# Substitutions in a nanobody against a cyanobacterial DUF4253 protein

The starting design is a nanobody that meets its target, a DUF4253 domain-containing protein from Cyanophyceae, mainly through its CDR2 and CDR3 loops. The structures and binding effects described here are computed, not measured, and may be mistaken.

Target: MIQNRQFEAEIIKLMADYGCYPLWWVSPDKVGDIDPESLPLIPETISRLEKWTEVYDATLNWQDPANSPELSPEAEAAFEKEGISLWKQLQTELAPNYQVVYFSESLGKVLSDPSEL

Starting design: QVQLQESGGGLVQPGGSLRLSCAASGFTDDTPAMSWVRQAPGEGREWVSYIGYNSGFTYYADSVKGRFTIARDNVKNTLYLLMDSLKSDDTAVYYCARLLRRGGGSSRGGLQIVWGQGTQVTVSS

Backbone model:
Amino acid sequence: MIQNRQFEAEIIKLMADYGCYPLWWVSPDKVGDIDPESLPLIPETISRLEKWTEVYDATLNWQDPANSPELSPEAEAAFEKEGISLWKQLQTELAPNYQVVYFSESLGKVLSDPSEL
Amino acid sequence: QVQLQESGGGLVQPGGSLRLSCAASGFTDDTPAMSWVRQAPGEGREWVSYIGYNSGFTYYADSVKGRFTIARDNVKNTLYLLMDSLKSDDTAVYYCARLLRRGGGSSRGGLQIVWGQGTQVTVSS
Repeated sequence: MIQNRQFEAEIIKLMADYGCYPLWWVSPDKVGDIDPESLPLIPETISRLEKWTEVYDATLNWQDPANSPELSPEAEAAFEKEGISLWKQLQTELAPNYQVVYFSESLGKVLSDPSEL
Repeated sequence: QVQLQESGGGLVQPGGSLRLSCAASGFTDDTPAMSWVRQAPGEGREWVSYIGYNSGFTYYADSVKGRFTIARDNVKNTLYLLMDSLKSDDTAVYYCARLLRRGGGSSRGGLQIVWGQGTQVTVSS
């Protein structure tokens, strides 16, 4: 019988932020965004994360942040929908060594389990 | 309670160099991109440069490309701006700024920014 390996699963947060990778350490030992290439993710998932980040970054006018555009309500919903889809994919690919939490733009908070939706 | 404190400004002749530093404290998690912003007398604020955290992302305004370099030391939580080939047009108060991520929705429309106190750079013969 394999004894319970007491790995505290590393916690990763899916959250877009300007000029950063969209994955973040949540553990007290590690800080900052995570290069998706450093994780056991398939190339399609990495590409989806990059495109998702690009949508977020497009809401910043780098030359004049005060005049940054906002997403339409429809685009915000699409961003959230893709975010939730990515979240579920990440949970599948990274289990059991990583737990993935998601910052929901529409709810303004971090979710630990898709059943909270 | 993020606090930002700039240093390294001063008087320098055209063609000279300076290194600005920004000590950051009060970080918890969610380390957003850091930036340098300058404001010349009687002018609006100009966003000079941005740097991500682990991504290696950088951005430079056209007015400073090739002359300025942004860097960060994540162990010391310190942001730098290395300024070379300084010109009189570079005279300004330089601010370290932390650009916080947007929340959802369209309220207020603006980004949340944490500003430092500023450090004066004067390029004059």

Numbering is sequential along each chain, with no antibody scheme. CDR2 lies against the target loops around Gly19, Asp33 and Trp62, while CDR3 reaches target Tyr18 and the acidic Asp17, Glu70 and Glu105. Binder Asp30 in CDR1 forms a salt bridge with target Lys13, and framework Trp47 rests on target Pro65. Each mutant is made from, and compared with, the working design, meaning the best so far.

## 1. R102D

Binder Arg102 forms a salt bridge with target Glu70 and hydrogen bonds with target Tyr18, Tyr56, Thr59 and Pro69. Aspartate here gives a predicted loss. The mutant cannot be placed reliably, but a short acidic side chain would probably lack arginine's reach and repel Glu70.

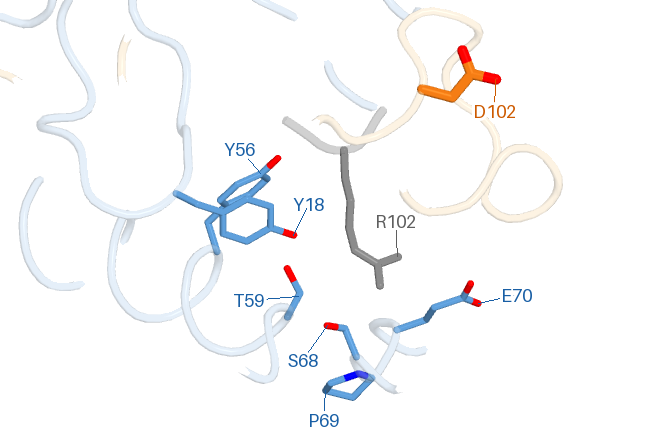
R102D overlaid on the earlier pose near target Tyr18 and Glu70, with the old side chain gray, the new one orange and target residues blue. Throughout, dashed lines are the polar contacts of just the one model drawn; some don't hold up in repeat predictions, and the text doesn't count them.

## 2. G52Y

Tyrosine replaces binder Gly52, which just grazes target Gly19. The mutant is expected to be a far weaker binder. No dependable arrangement emerges, perhaps because a ring cannot fit so close to the target loop.

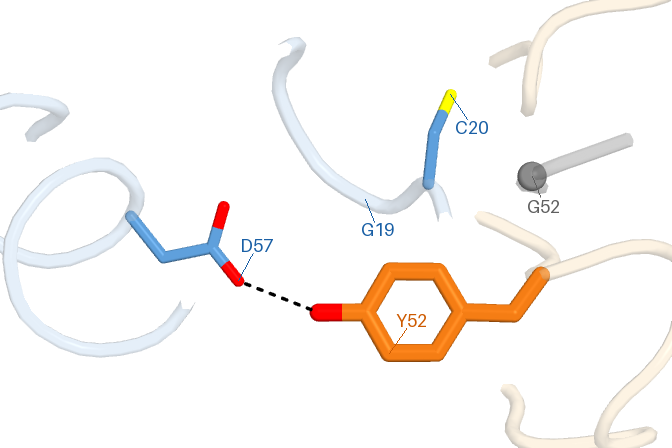
G52Y with target Gly19, Cys20 and Asp57.

## 3. N54R and S55T

Binder Asn54, which hydrogen bonds with target Asp33, becomes arginine. Binder Ser55, which bonds to the backbone of target Gly19 and lies against Cys20 and Tyr21, becomes threonine. The pair is far inferior by the score. Its binding mode is uncertain; added bulk may disturb this turn, but neither substitution can be blamed alone.

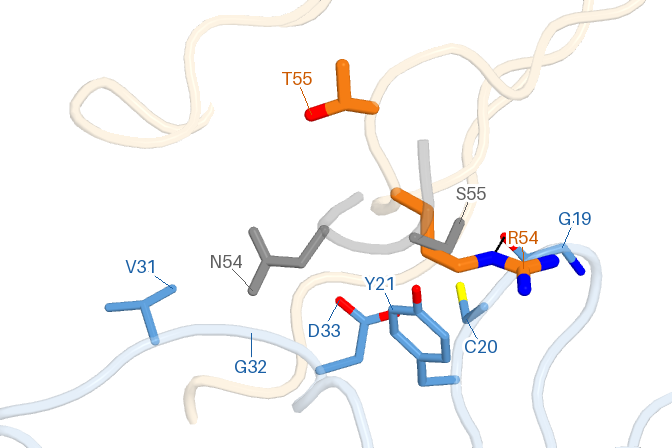
N54R and S55T with target Gly19, Cys20, Tyr21 and Asp33.

## 4. N54Y and S55I

The same binder residues, facing target Asp33 and Gly19 through Tyr21, now become tyrosine and isoleucine. A large predicted loss follows, with no trustworthy model of the complex. Isoleucine lacks serine's hydrogen-bonding hydroxyl, and tyrosine may crowd Asp33, so either could contribute.

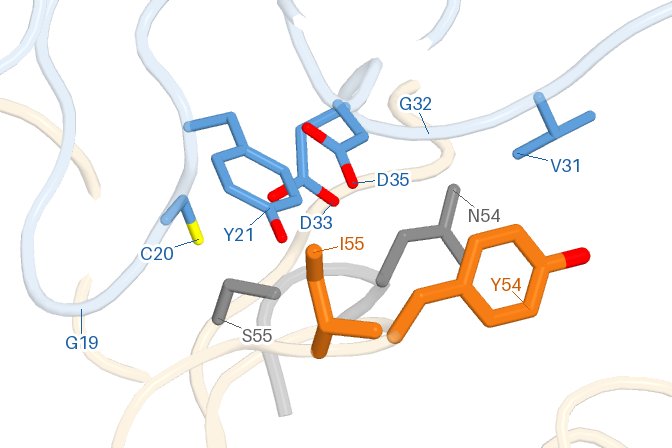
N54Y and S55I overlaid on the earlier pose, with target Gly19, Tyr21 and Asp33.

## 5. Y59R and G110R

Arginines replace binder Tyr59, which rests on target Trp62, and binder Gly110, which brushes target Glu70. Together they are predicted to be harmful. The new contacts are unresolved, leaving lost aromatic packing and lost loop flexibility as possible causes.

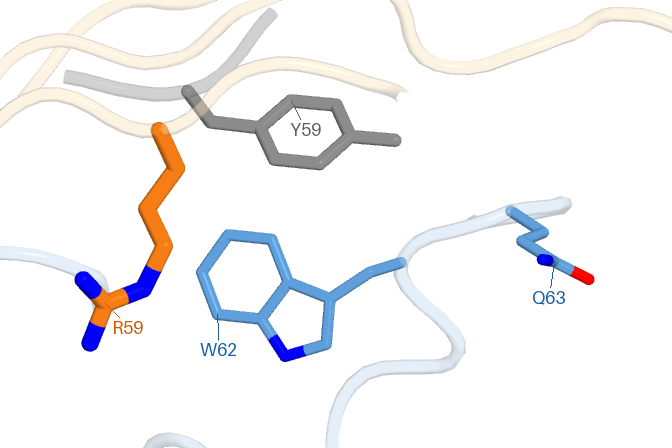
Y59R with target Trp62 and Gln63.

## 6. G52V

Binder Gly52, beside target Gly19, becomes valine. The result is a large predicted loss, and the mutant finds no convincing placement. Since valine is much smaller than tyrosine, the position appears to offer very little room, or to need glycine's backbone freedom.

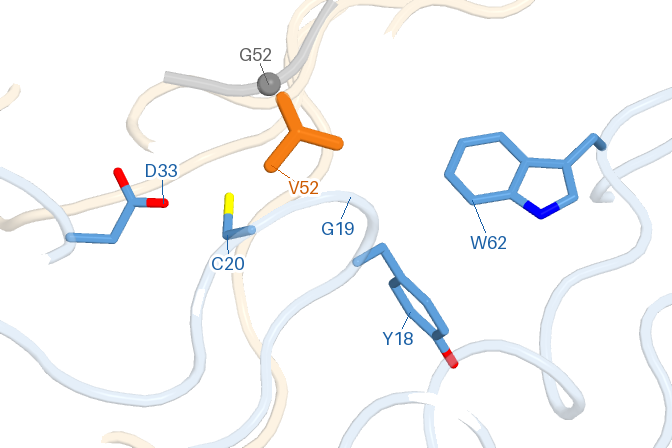
G52V overlaid on the earlier pose, with target Tyr18, Gly19 and Cys20.

## 7. G105Y

Tyrosine takes the place of binder Gly105, which lightly touches target Glu76. The substitution is predicted to be harmless but brings no gain and is not kept. The ring only skims target Glu105, apparently finding no surface to settle on.

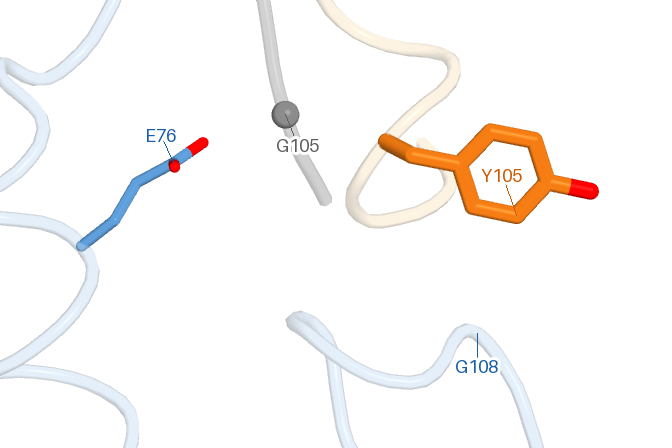
G105Y with target Glu76 and Gly108.

## 8. S55R

Binder Ser55, bonded to the backbone of target Gly19, becomes arginine. The mutant is about level by the score, so serine stays. Arginine lies along target Gly19, Cys20 and Tyr21, bonds through its backbone to Asp33 and forms a salt bridge with Asp57. These gains may be offset by losing the Gly19 bond and the packing of binder Tyr59 on target Trp62.

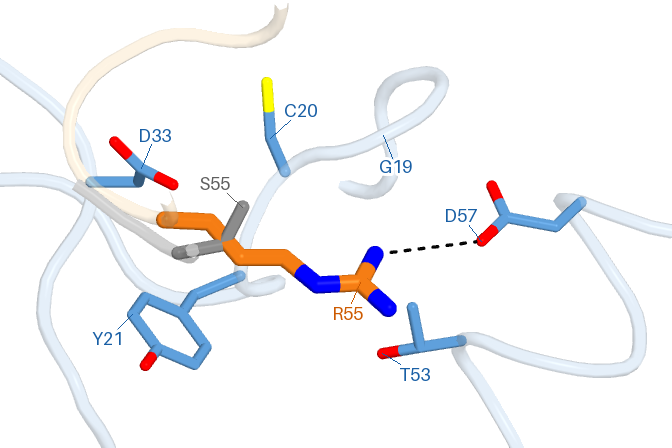
S55R with target Gly19, Tyr21, Asp33 and Asp57.

## 9. Y53F and L100H

Binder Tyr53, lying on target Gly32, becomes phenylalanine, and binder Leu100, in marginal contact with target Tyr18, becomes histidine. This mutant is expected to be a weaker binder. Without a reliable structure or separate substitutions, the missing hydroxyl and the new histidine are both possible causes.

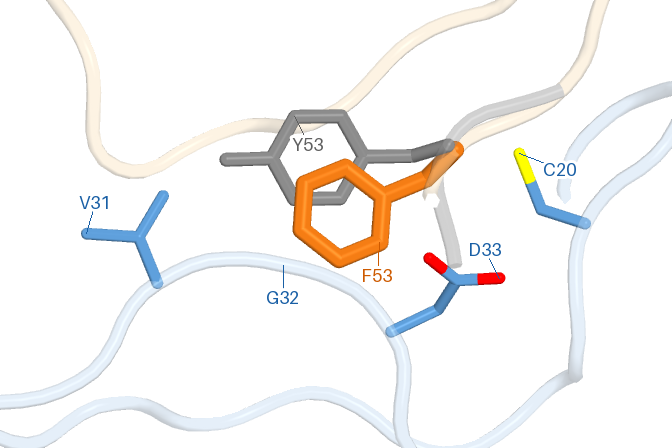
Y53F overlaid on the earlier pose, with target Val31, Gly32 and Asp33.

## 10. Y53W and R101G

Tryptophan replaces binder Tyr53 at target Gly32. Glycine replaces binder Arg101, which pairs with target Glu105, bonds to the Ala16 backbone and lies against Met15, Asp17 and Phe103. The predicted loss is large, and the docking becomes uncertain. Removing so well connected an arginine is a plausible cause, although the larger ring may also matter.

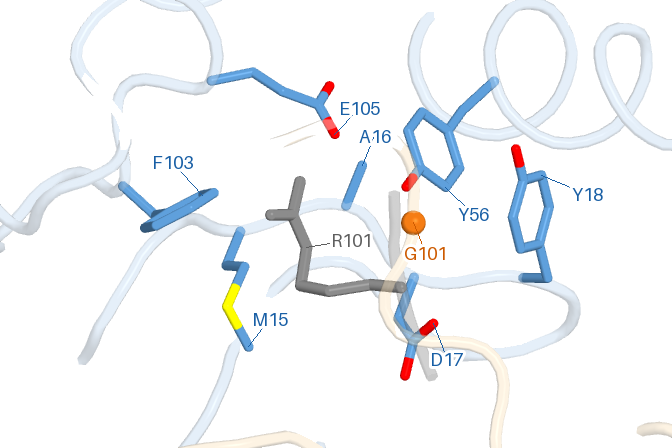
R101G with target Met15, Ala16, Asp17, Phe103 and Glu105.

## 11. Y53T and R102M

Binder Tyr53, on target Gly32, becomes threonine, while binder Arg102, the partner of target Glu70, becomes methionine. By the score, the mutant is far inferior. No firm pose shows why, but methionine cannot reproduce arginine's polar bonds, and threonine offers less packing surface than tyrosine.

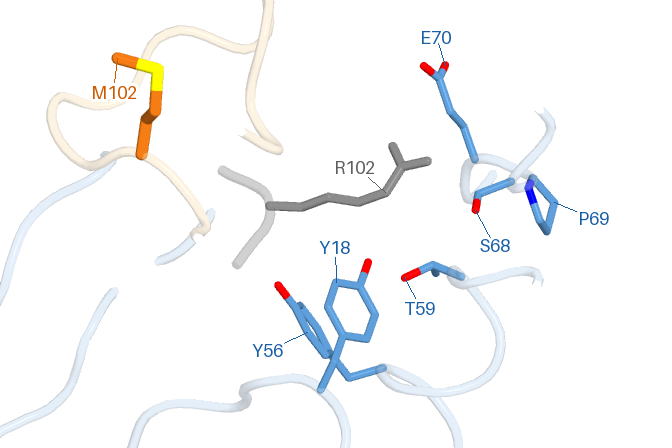
R102M overlaid on the earlier pose, with target Tyr18, Thr59, Pro69 and Glu70.

## 12. L99I

Binder Leu99, which touches target Leu60, becomes its isomer isoleucine. This is predicted to be helpful, and the mutant becomes the working design. Ile99 keeps the Leu60 contact and adds target Tyr18 and Pro65, suggesting that branching nearer the backbone fits this nonpolar patch better.

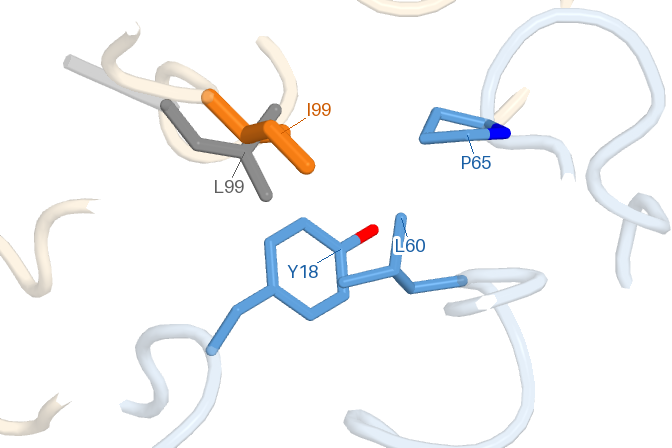
L99I with target Tyr18, Leu60 and Pro65.

## 13. G105L

In the working design, binder Gly105 shares a backbone hydrogen bond with target Glu105. Leucine here gives a predicted gain and is carried forward. Leu105 nestles among target Tyr56, Thr59, Leu71, Glu76 and Phe79, and its backbone bonds to Leu71 and Glu76. Burying it in this largely hydrophobic site probably outweighs the lost hydrogen bond between binder Arg102 and target Tyr18. Tyrosine did not engage the site in the starting design, so shape or loop context seems to matter too.

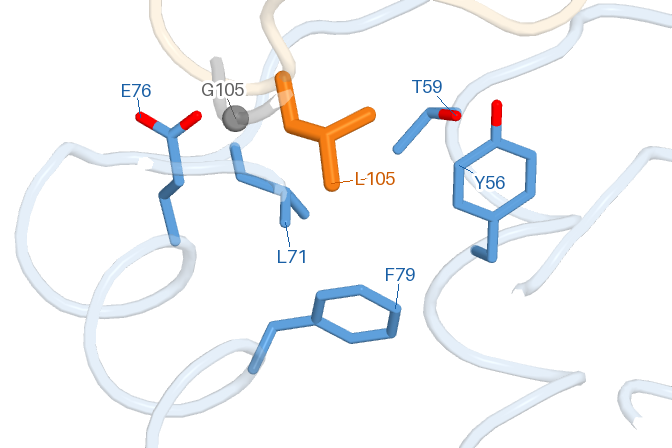
G105L, with the old binder overlaid on the new pose, among target Tyr56, Leu71, Glu76 and Phe79.

## 14. G52A and R98H

Alanine replaces binder Gly52 beside target Gly19, and histidine replaces binder Arg98, which now forms a salt bridge with target Asp17. The combination is predicted to be very harmful. Ala52 presses on Gly19, while hydrogen bonds from binder Tyr50 to target Trp62 and from binder Asn54 to target Asp33 disappear. His98 makes no lasting target contact. Even a methyl group may displace CDR2, but its effect cannot be separated from the lost salt bridge.

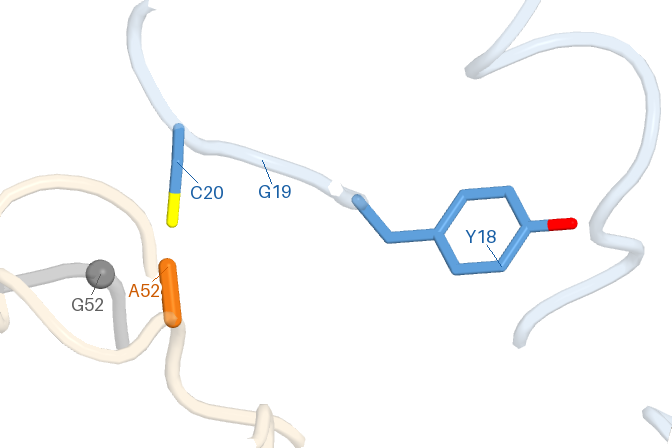
G52A with target Tyr18, Gly19 and Cys20.

## 15. A33L and L100K

Binder Ala33, which skims target Tyr18, Gly19 and Cys20, becomes leucine, and binder Leu100, hardly touching Tyr18, becomes lysine. The mutant is expected to be a stronger binder, and both substitutions are kept. Leu33 lies against target Tyr18 and Trp62, and Lys100 forms a salt bridge with target Asp17. Binder Arg101 shifts from target Met15 and Ala16 to Tyr18 and Thr59, while binder Ile99 leaves Tyr18. Better packing and charge pairing may both contribute.

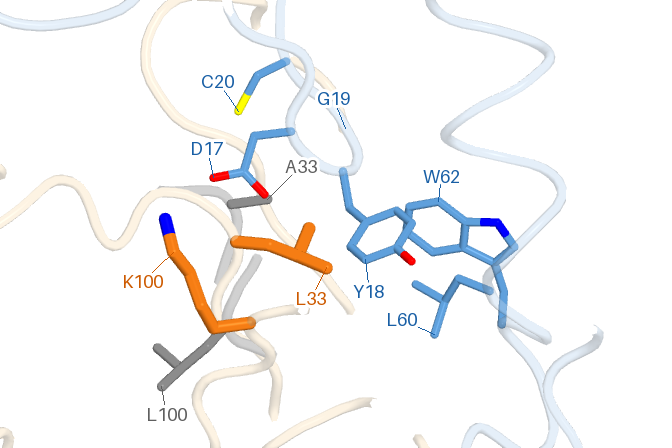
A33L and L100K with target Asp17, Tyr18 and Trp62.

## 16. N54S

Serine replaces binder Asn54, which touches and hydrogen bonds with target Asp33. The predicted effect is neutral, and asparagine stays. Ser54 preserves the bonding pattern and trades packing for a further bond to Asp33, suggesting that either small polar residue serves.

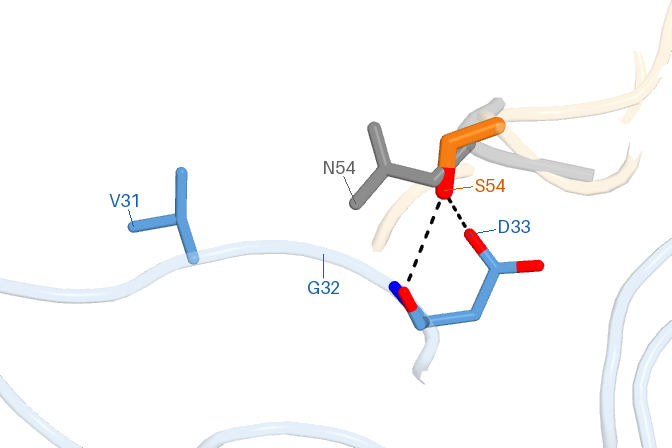
N54S with target Val31, Gly32 and Asp33.

## 17. L105N

Binder Leu105, seated against target Tyr56, Leu71 and Phe79, becomes asparagine. A predicted loss results. Asn105 leaves the site and only brushes target Glu105 and Gly108, and the salt bridge from binder Lys100 to target Asp17 is also lost. Because the two side chains are similar in size, leucine's nonpolar character is the likely advantage.

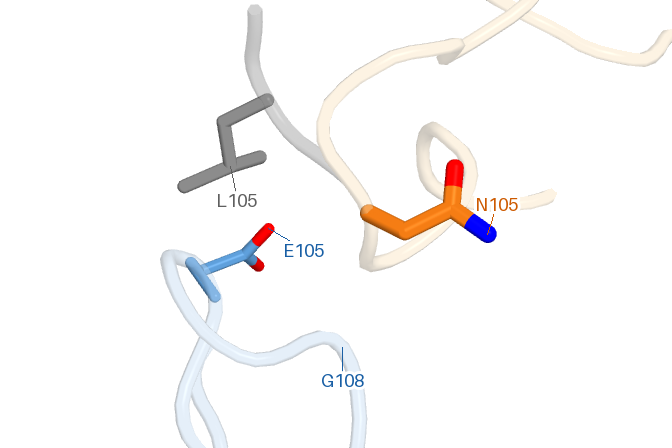
L105N, with the old binder overlaid on the new pose, near target Glu105 and Gly108.

## 18. L111V

Binder Leu111, which rests on target Tyr18 and Pro65, is shortened to valine. The two designs are about equal by the score, and leucine is retained. Val111 keeps Pro65 and exchanges Tyr18 for target Leu60 and Ser68, apparently an even trade.

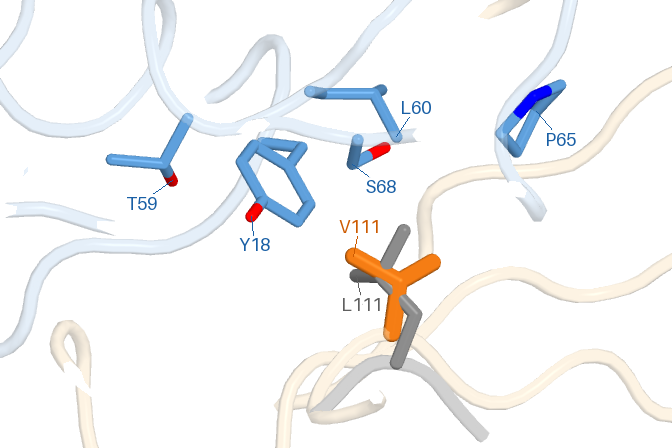
L111V with target Tyr18, Leu60, Pro65 and Ser68.

## The final design and what the target favors

The best design carries A33L, L99I, L100K and G105L. It is far superior to the starting design by the score, and its interface is predicted with confidence.

Final design: QVQLQESGGGLVQPGGSLRLSCAASGFTDDTPLMSWVRQAPGEGREWVSYIGYNSGFTYYADSVKGRFTIARDNVKNTLYLLMDSLKSDDTAVYYCARIKRRGGLSSRGGLQIVWGQGTQVTVSS

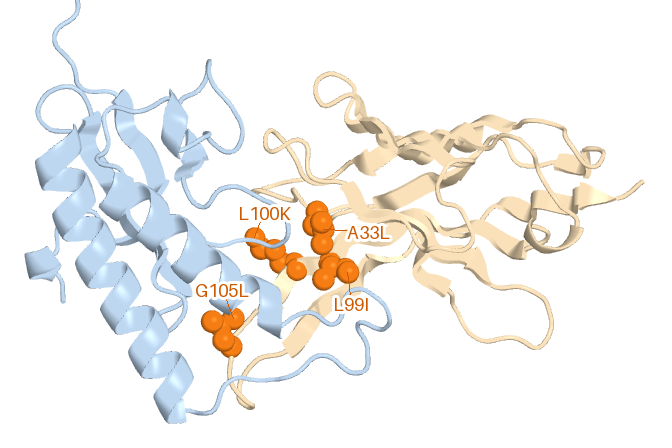
The final complex, with the target pale blue, the binder pale orange and the side chains of A33L, L99I, L100K and G105L as orange spheres.

The predictions favor aliphatic side chains on the target's nonpolar patches: leucine at binder position 105 for target Tyr56, Leu71 and Phe79, leucine at binder 33 for target Tyr18 and Trp62, and leucine or valine at binder 111 for target Pro65. Isoleucine is preferred at binder 99, although it is not a main contact in the final model.

They also favor a basic CDR3 against this acidic surface. Binder Lys100, tested only together with Leu33, pairs with target Asp17, and binder Arg101 bonds to target Tyr18 and Thr59. Binder Arg98 and Arg102 are not prominent in the final interface, yet every mutant that replaces either is predicted to be weaker.

In CDR2, the predictions favor glycine at 52, a small polar residue at 54 facing target Asp33, and serine or arginine at 55, with the binder's aromatic residues left in place against target Gly32 and Trp62. The binder changes to avoid are added bulk at 52, an acid at 102 and a small polar side chain such as asparagine at 105.